The binder covered a long, mostly helical surface of Syntaxin 17. Arginines marked one end, histidines and hydrophobic side chains lined the middle, and the other end mixed aromatic residues with glutamates.

Target sequence: MSEDEEKVKLRRLEPAIQKFIKIVIPTDLERLRKHQINIEKYQRCRIWDKLHEEHINAGRTVQQLRSNIREIEKLCLKVRKDDLVLLKRMIDPVKEEASAATAEFLQLHLESVEELKKQFNDEETLLQPPLTRSMTVGGLN

The starting design was a 90-residue minibinder that laid its first helix along this surface.

Starting sequence: MSMKDLTPKERREEWMIGVANIEHGLLLARRKLFLAILNAQRARDAAGRDDEAFVEGLEKVIELAEQIEKLLKDAKEGVKEVIRKYKEVQ

Here is the predicted structure of the unmutated complex.
């Protein structure tokens, strides 16, 4: 096949590209935002098992978001050169939004782990008896 | 989509997310074990002097649980070593 036969006008691919831009990517972004809200909630409410589950699921949402961005890029490779400027204008905003949302989540994720380390260390200190049996003479009183 | 399709920045982000998930899981497991040890110690302390066999059994359970806690700490140190080695290659 010739190279010309592998390239198409943007108009042929625009319905698929618009579906990603207007539905698929925004759905992934909203899901990621919901994970962030739940992470903050479960951290505050100290519901640790649900917090962990949200971290796992958020990571999977980032993977899905990236996969969907790559699908748009694959479609872009099929578009004629004449249409590339318009195509780039269509997709750059959603690509930038996805990149920013991922970076924001990563920061929240790392901060959540460090906060958890502190909270569990403080909890352990408060719950651990300060003295052994021989050192707890005051407690025996 | 495979990891080979990611940019260097995206690969680093994916790696950091994964490592943080491992750390989170290990922290939670250690906390649950710590609380279980405390509960076993309280049960042991509540037993009367006529419950010597029960107390001895709880002490053995506590010793085993503390060994598991040490292994979890070793796993956490292993994660830190993986992070350190990865950063050295970058």
């Amino acid at each position: 096949m010739s190279e010309d036969e592998e390239k198409v006008k943007l108009r042929r691919l625009e319905p698929a590209i618009q579906k990603f831009i207007k539905i698929v990517i925004p759905t992934d972004l909203e899901r990621l935002r919901k994970h962030q809200i739940n992470i903050e909630k479960y951290q505050r409410c100290r519901i640790w098992d649900k917090l962990h589950e949200e971290h796992i699921n958020a990571g999977r949402t980032v993977q899905q978001l990236r996969s969907n961005i790559r699908e748009i890029e694959k479609l872009c490779l099929k578009v004629r050169k004449d249409d590339l400027v318009l195509l780039k204008r269509m997709i750059d905003p959603v690509k930038e939004e996805a990149s920013a949302a991922t970076a924001e989540f990563l920061q929240l994720h790392l901060e959540s782990v460090e906060e958890l380390k502190k909270q569990f260390n403080d909890e352990e200190t408060l719950l651990q008896p300060p003295l052994t049996r021989s050192m707890t003479v005051g407690g025996l009183n | 989509m495979s990891m080979k399709d990611l940019t260097p920045k995206e690969r680093r982000e994916e790696w950091m997310i994964g490592v943080a998930n491992i750390e989170h899981g290990l922290l939670l497991a250690r906390r649950k074990l710590f609380l279980a040890i405390l509960n076993a110690q309280r049960a042991r302390d509540a037993a009367g002097r006529d419950d010597e066999a029960f107390v001895e059994g709880l002490e053995k359970v506590i010793e085993l649980a503390e060994q598991i806690e040490k292994l979890l700490k070793d796993a956490k140190e292993g994660v830190k070593e993986v992070i350190r080695k990865y950063k050295e290659v970058q």

All structures and outcomes here were computed, so every verdict on binding is a prediction rather than a measurement. Each mutant was made from the running best and compared with it, and mutated positions always belong to the binder.

R to H at position 31 was predicted to be beneficial. The arginine had rested against target W48 and F120 and formed a salt bridge with E123. Histidine stayed against these residues and traded the salt bridge for a hydrogen bond to target E124, suggesting that a compact polar ring suited this aromatic and acidic patch. The mutant became the running best.

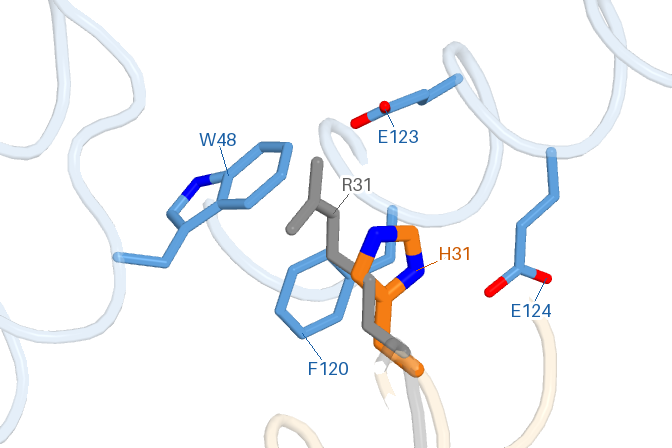
R to H at position 31, with the old side chain gray, the new one orange, and target W48, F120, E123 and E124 blue. These views use one predicted model apiece and draw its polar contacts as dashes; the description keeps to bonds found in a majority of the models.

Together, L to V at position 27 and F to R at position 34 were predicted to be strongly deleterious. Valine kept the leucine's partners. Arginine formed a salt bridge with target E124 but left Q128, while binder R30 lost its own bridge to that glutamate. The new charge pair may simply have replaced an old one at the cost of an aromatic contact.

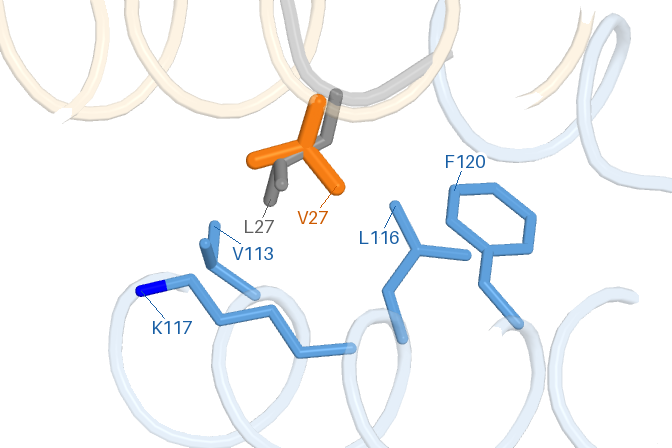
L to V at position 27, beside target V113, L116, K117 and F120.

The mutant with I to V at position 17 and L to W at position 28 was predicted to be damaging. Isoleucine had lain against target F105 and H109, which the shorter valine only grazed. Tryptophan kept target H52 but met D49 in place of W48. Either change could have loosened the hydrophobic packing.

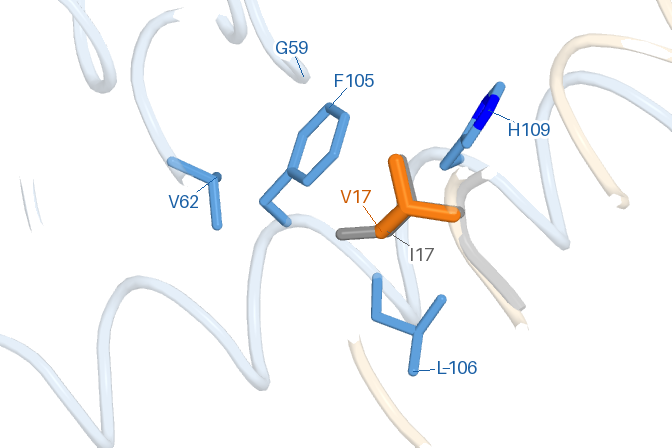
I to V at position 17, near target F105, L106 and H109.

H to E at position 24 with L to W at position 27 was predicted to be advantageous. The histidine had hydrogen-bonded to target H52, whereas glutamate bonded to both H52 and H55, plausibly because a carboxylate can accept bonds from neighboring donors. Tryptophan kept target K117 and F120 and exchanged L116 for N121. Both mutations were carried forward, their separate contributions unknown.

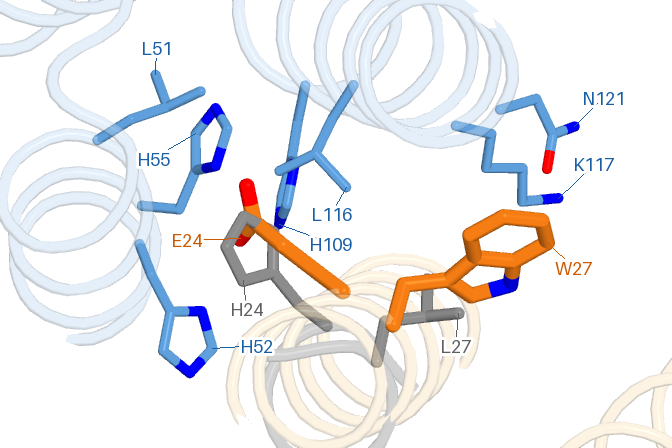
H to E at position 24 and L to W at position 27, with target H52, H55, L116, K117 and N121.

Combining N to Q at position 21 with F to P at position 34 was predicted to be deleterious. Position 21 swapped a hydrogen bond to target H109 for one to the backbone of H55. Proline gave up the phenylalanine's contacts with target E124, L127 and Q128. It may also have disturbed the helix, since nearby binder R30, H31 and L38 lost contacts too.

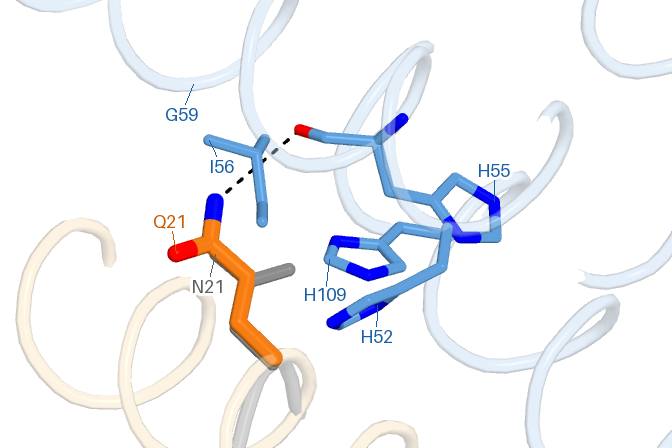
N to Q at position 21, among target H55, I56 and H109.

For L to S at position 6 plus E to A at position 13, the predicted effect was severely damaging. The loop leucine had only brushed target R66 and R70, but the glutamate had paired with R66 and leaned on L106. Neither replacement held a lasting contact, and the binder sat differently, perhaps for want of that salt bridge.

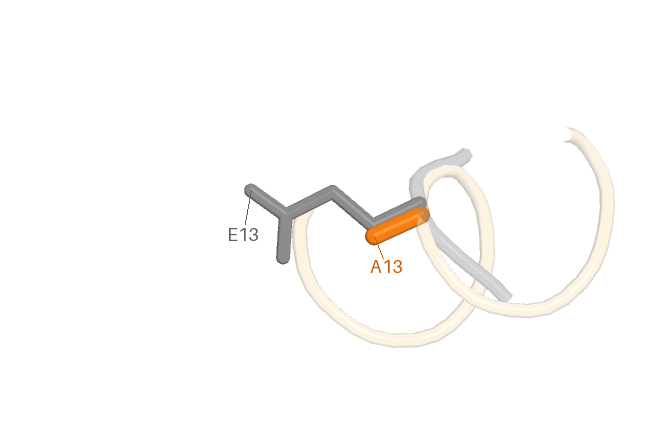
E to A at position 13, with the old binder laid onto the new pose and no target residue close enough to draw.

E to R at position 23 and L to F at position 28 were jointly predicted to be highly deleterious. The charge reversal replaced a salt bridge to target K117 with a likely repulsion. Phenylalanine kept target H52 but touched W48 and L116 instead of D49 and F120. The binder shifted, which could have reflected charge, bulk or both.

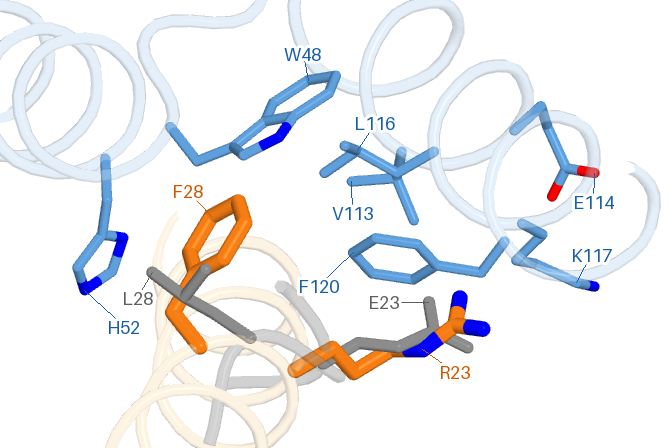
L to F at position 28 and E to R at position 23, with target W48, H52, L116 and K117.

E to Q at position 10 alongside E to H at position 23 was predicted to be very damaging. The glutamates had formed salt bridges with target R70 and K117, respectively. The mutant could not be placed reliably on the target, so the loss of those charges remained only a possible explanation.

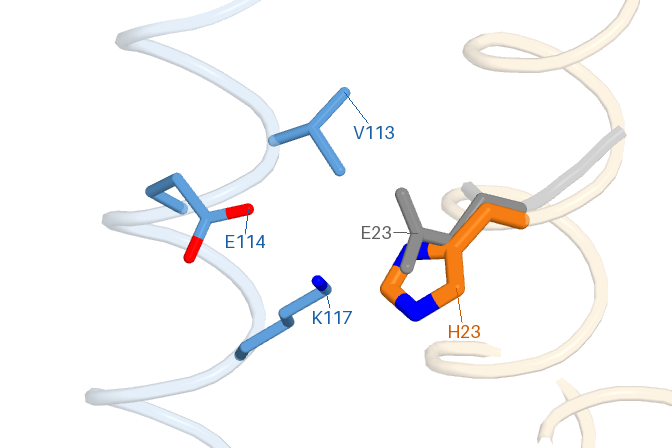
E to H at position 23, laid onto the earlier pose beside target V113, E114 and K117.

The pairing of I to L at position 17 and E to Q at position 24 was predicted to be neutral. Leucine kept target F105 and added V62 and L106. Glutamine preserved the glutamate's packing and its hydrogen bond to target H52, but not the bond to H55. These conservative mutations were not kept.

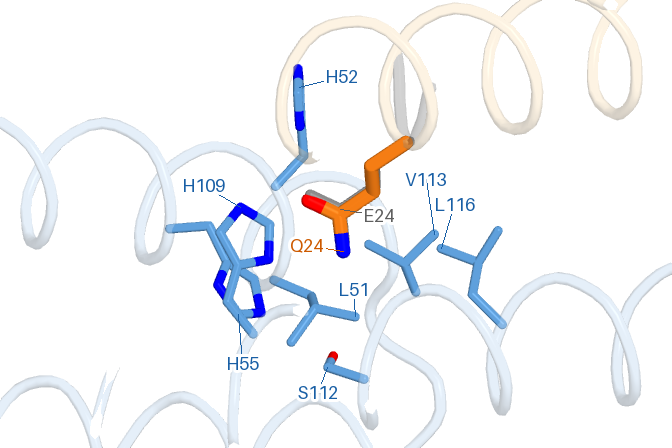
E to Q at position 24, facing target H52, H55, V113 and L116.

Made together, E to A at position 24 and R to T at position 30 were predicted to be strongly deleterious. Alanine lacked the group that had bonded to target H52 and H55, and threonine lacked the charge that had paired with target E124. No dependable pose emerged, and either loss could have been responsible.

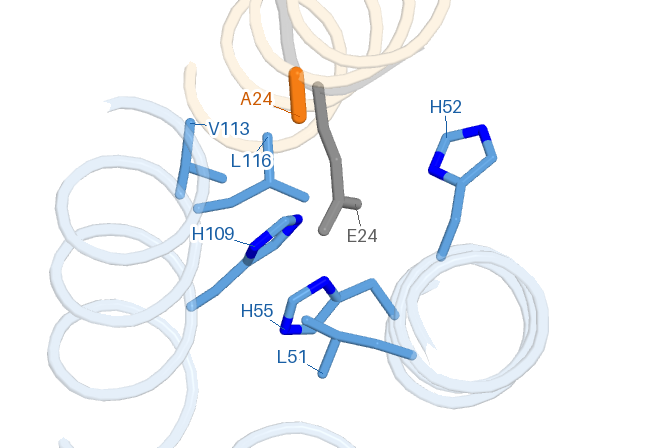
E to A at position 24, overlaid on the earlier pose near target H52, H55, V113 and L116.

W to L at position 27 with A to L at position 65 was predicted to be beneficial. The restored L27 stayed against target K117 and F120 but lost N121. Position 65, on the binder's second helix, had no lasting target contact before or after. The contacts did not explain the gain. Both mutations entered the running best.

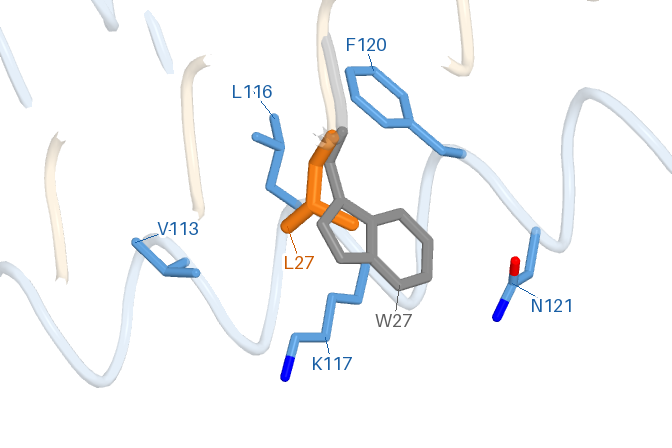
W to L at position 27, beside target K117, F120 and N121.

A mutant carrying E to W at position 10 and E to I at position 23 was predicted to be tolerated, with no net gain. Tryptophan kept the backbone hydrogen bond and packing with target R66 and also reached I69. Isoleucine gave up the salt bridge to target K117 and only skimmed V113. The effects may have offset each other, and the running best stood.

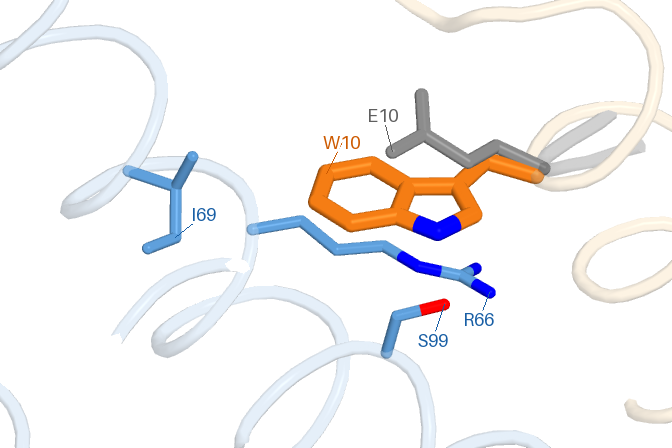
E to W at position 10, with target R66, I69 and S99.

On its own, F to D at position 34 was predicted to be severely damaging. The ring had covered target E124, L127 and Q128, and without it the binder had no reliable placement. A short acid was probably a poor match for a patch containing a leucine and another negative charge.

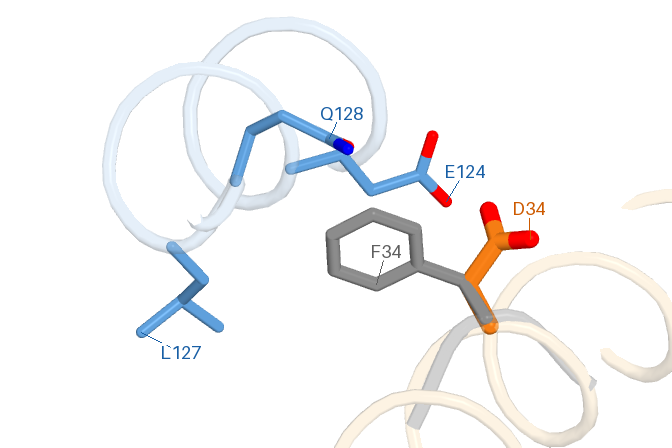
F to D at position 34, laid onto the earlier pose by target E124, L127 and Q128.

With E to Q at position 24 and Q to Y at position 67, the predicted effect was neutral. Glutamine this time kept the hydrogen bonds to target H52 and H55, suggesting that polar bonding mattered more there than charge. Binder position 67 only grazed target D49 in either form. Neither mutation was retained.

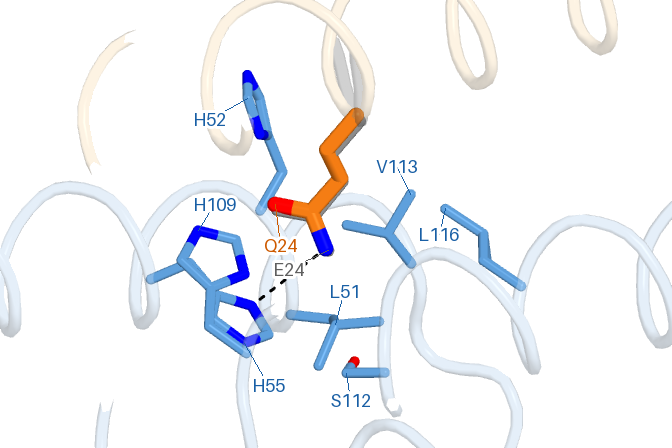
E to Q at position 24, surrounded by target L51, H52, H55 and L116.

The single mutation E to H at position 14 was predicted to be highly deleterious. Glutamate had made a hydrogen bond to target Q63 and a salt bridge with R66. Histidine held neither, and the binder adopted another pose. The largely uncharged ring was presumably a poor partner for the arginine.

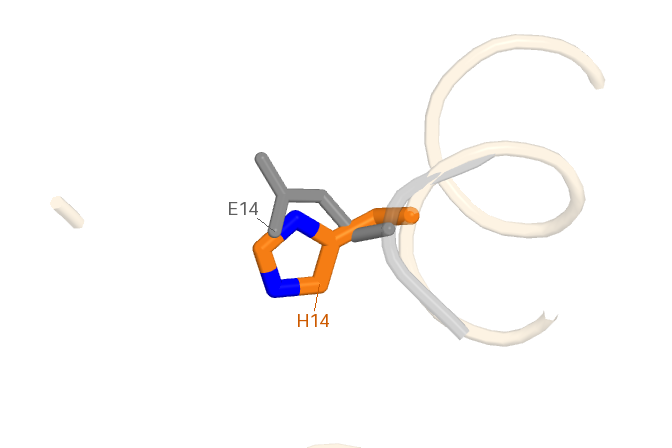
E to H at position 14, with the old binder overlaid on the new pose and no target residue near enough to show.

E to L at position 13 plus F to A at position 34 was predicted to be strongly damaging. The mutations removed the acid that paired with target R66 at one end and the ring that met E124, L127 and Q128 at the other. The modeled placement was uncertain, possibly because both ends had lost their hold.

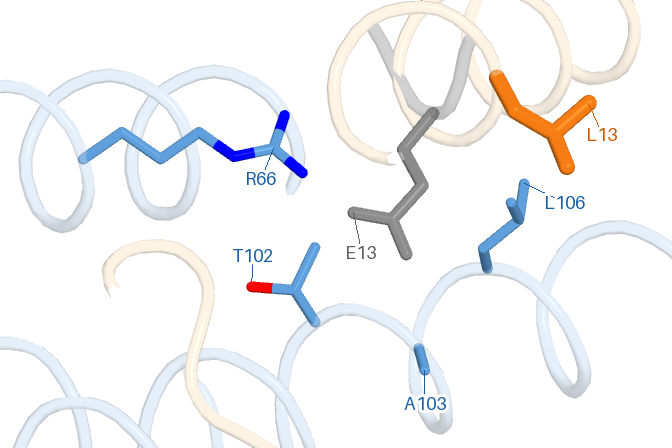
E to L at position 13, laid onto the earlier pose near target R66, T102, A103 and L106.

Introducing F to N at position 34 and L to F at position 35 was predicted to be very deleterious. Asparagine ended up against target V113, away from the phenylalanine's old patch. Position 35, once at the edge of target L127, now met H52, H55, I56 and H109. The binder had shifted and lost contacts with target R66 and R70, so a ring one position along appeared to be no substitute.

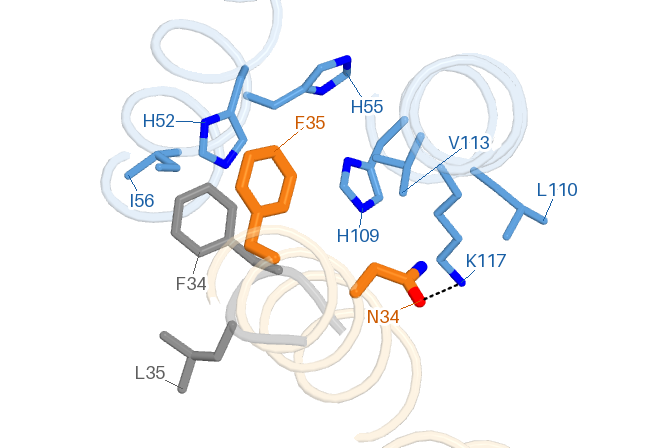
F to N at position 34 and L to F at position 35, with the old binder laid onto the new pose by target H52, H55, I56, H109 and V113.

F to G at position 34, made alone, was predicted to be severely deleterious. Packing against target E124, L127 and Q128 disappeared, and in a different pose the glycine merely brushed target V113 and K117. Since no charge was added, losing the ring seemed harmful in itself, though glycine can also weaken a helix.

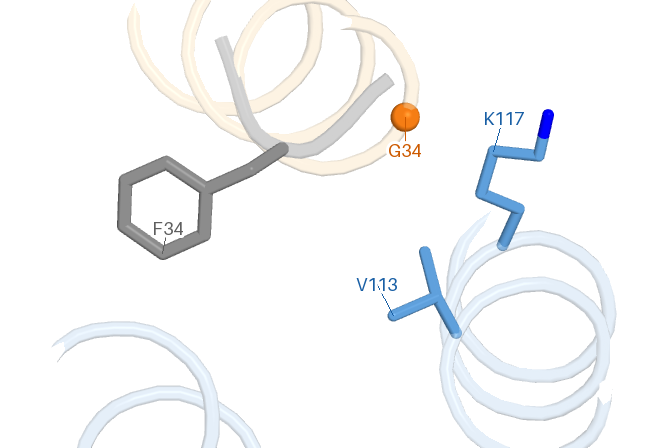
F to G at position 34, with the old binder overlaid on the new pose near target V113 and K117.

E to Q at position 14 combined with E to W at position 23 was predicted to be neutral. Glutamine lost target Q63 but held R66 through a hydrogen bond. Tryptophan lay across target V113, E114 and K117, giving up a salt bridge but also removing a negative charge close to E114. These trades may have balanced, and the running best was unchanged.

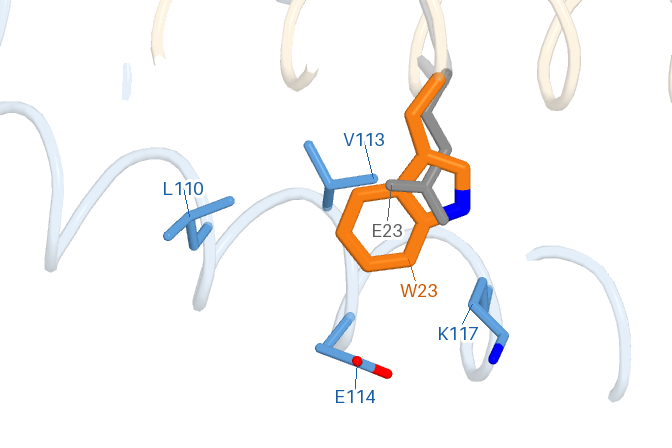
E to W at position 23, with target L110, V113, E114 and K117.

The best design overall carried H to E at position 24, R to H at position 31 and A to L at position 65, with position 27 back at its original leucine. Together these were predicted to be strongly beneficial relative to the start, and the interface was modeled with confidence.

Final sequence: MSMKDLTPKERREEWMIGVANIEEGLLLARHKLFLAILNAQRARDAAGRDDEAFVEGLEKVIELLEQIEKLLKDAKEGVKEVIRKYKEVQ

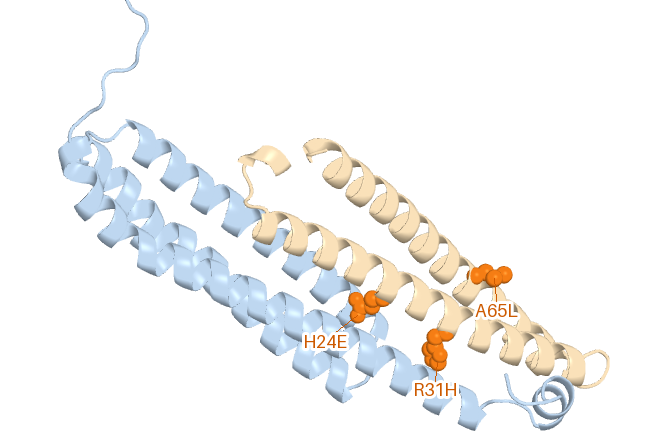
The final complex, with the target pale blue, the binder pale orange and side chains that differ from the start as orange spheres.

The predictions favored a helix held at both ends. At one end, they preferred phenylalanine at binder position 34, against target E124, L127 and Q128. Every mutant that replaced it fared worse, including aspartate and glycine tested alone. Nearby, histidine was preferred to arginine at position 31. At the other end, they favored partners for target R66: glutamate at position 13, though it was only changed in pairs, and glutamate or possibly glutamine at position 14.

In the middle, where all the evidence came from paired mutations, the predictions favored glutamate or glutamine at position 24 for target H52 and H55, isoleucine or leucine at position 17 for target F105, and leucines at positions 27 and 28 around target F120. Position 23 accepted an acidic or hydrophobic side chain. The predictions argued most clearly against losing binder F34 or placing histidine at position 14, and more tentatively against arginine or histidine at position 23, aromatic bulk at position 28 and alanine at position 24.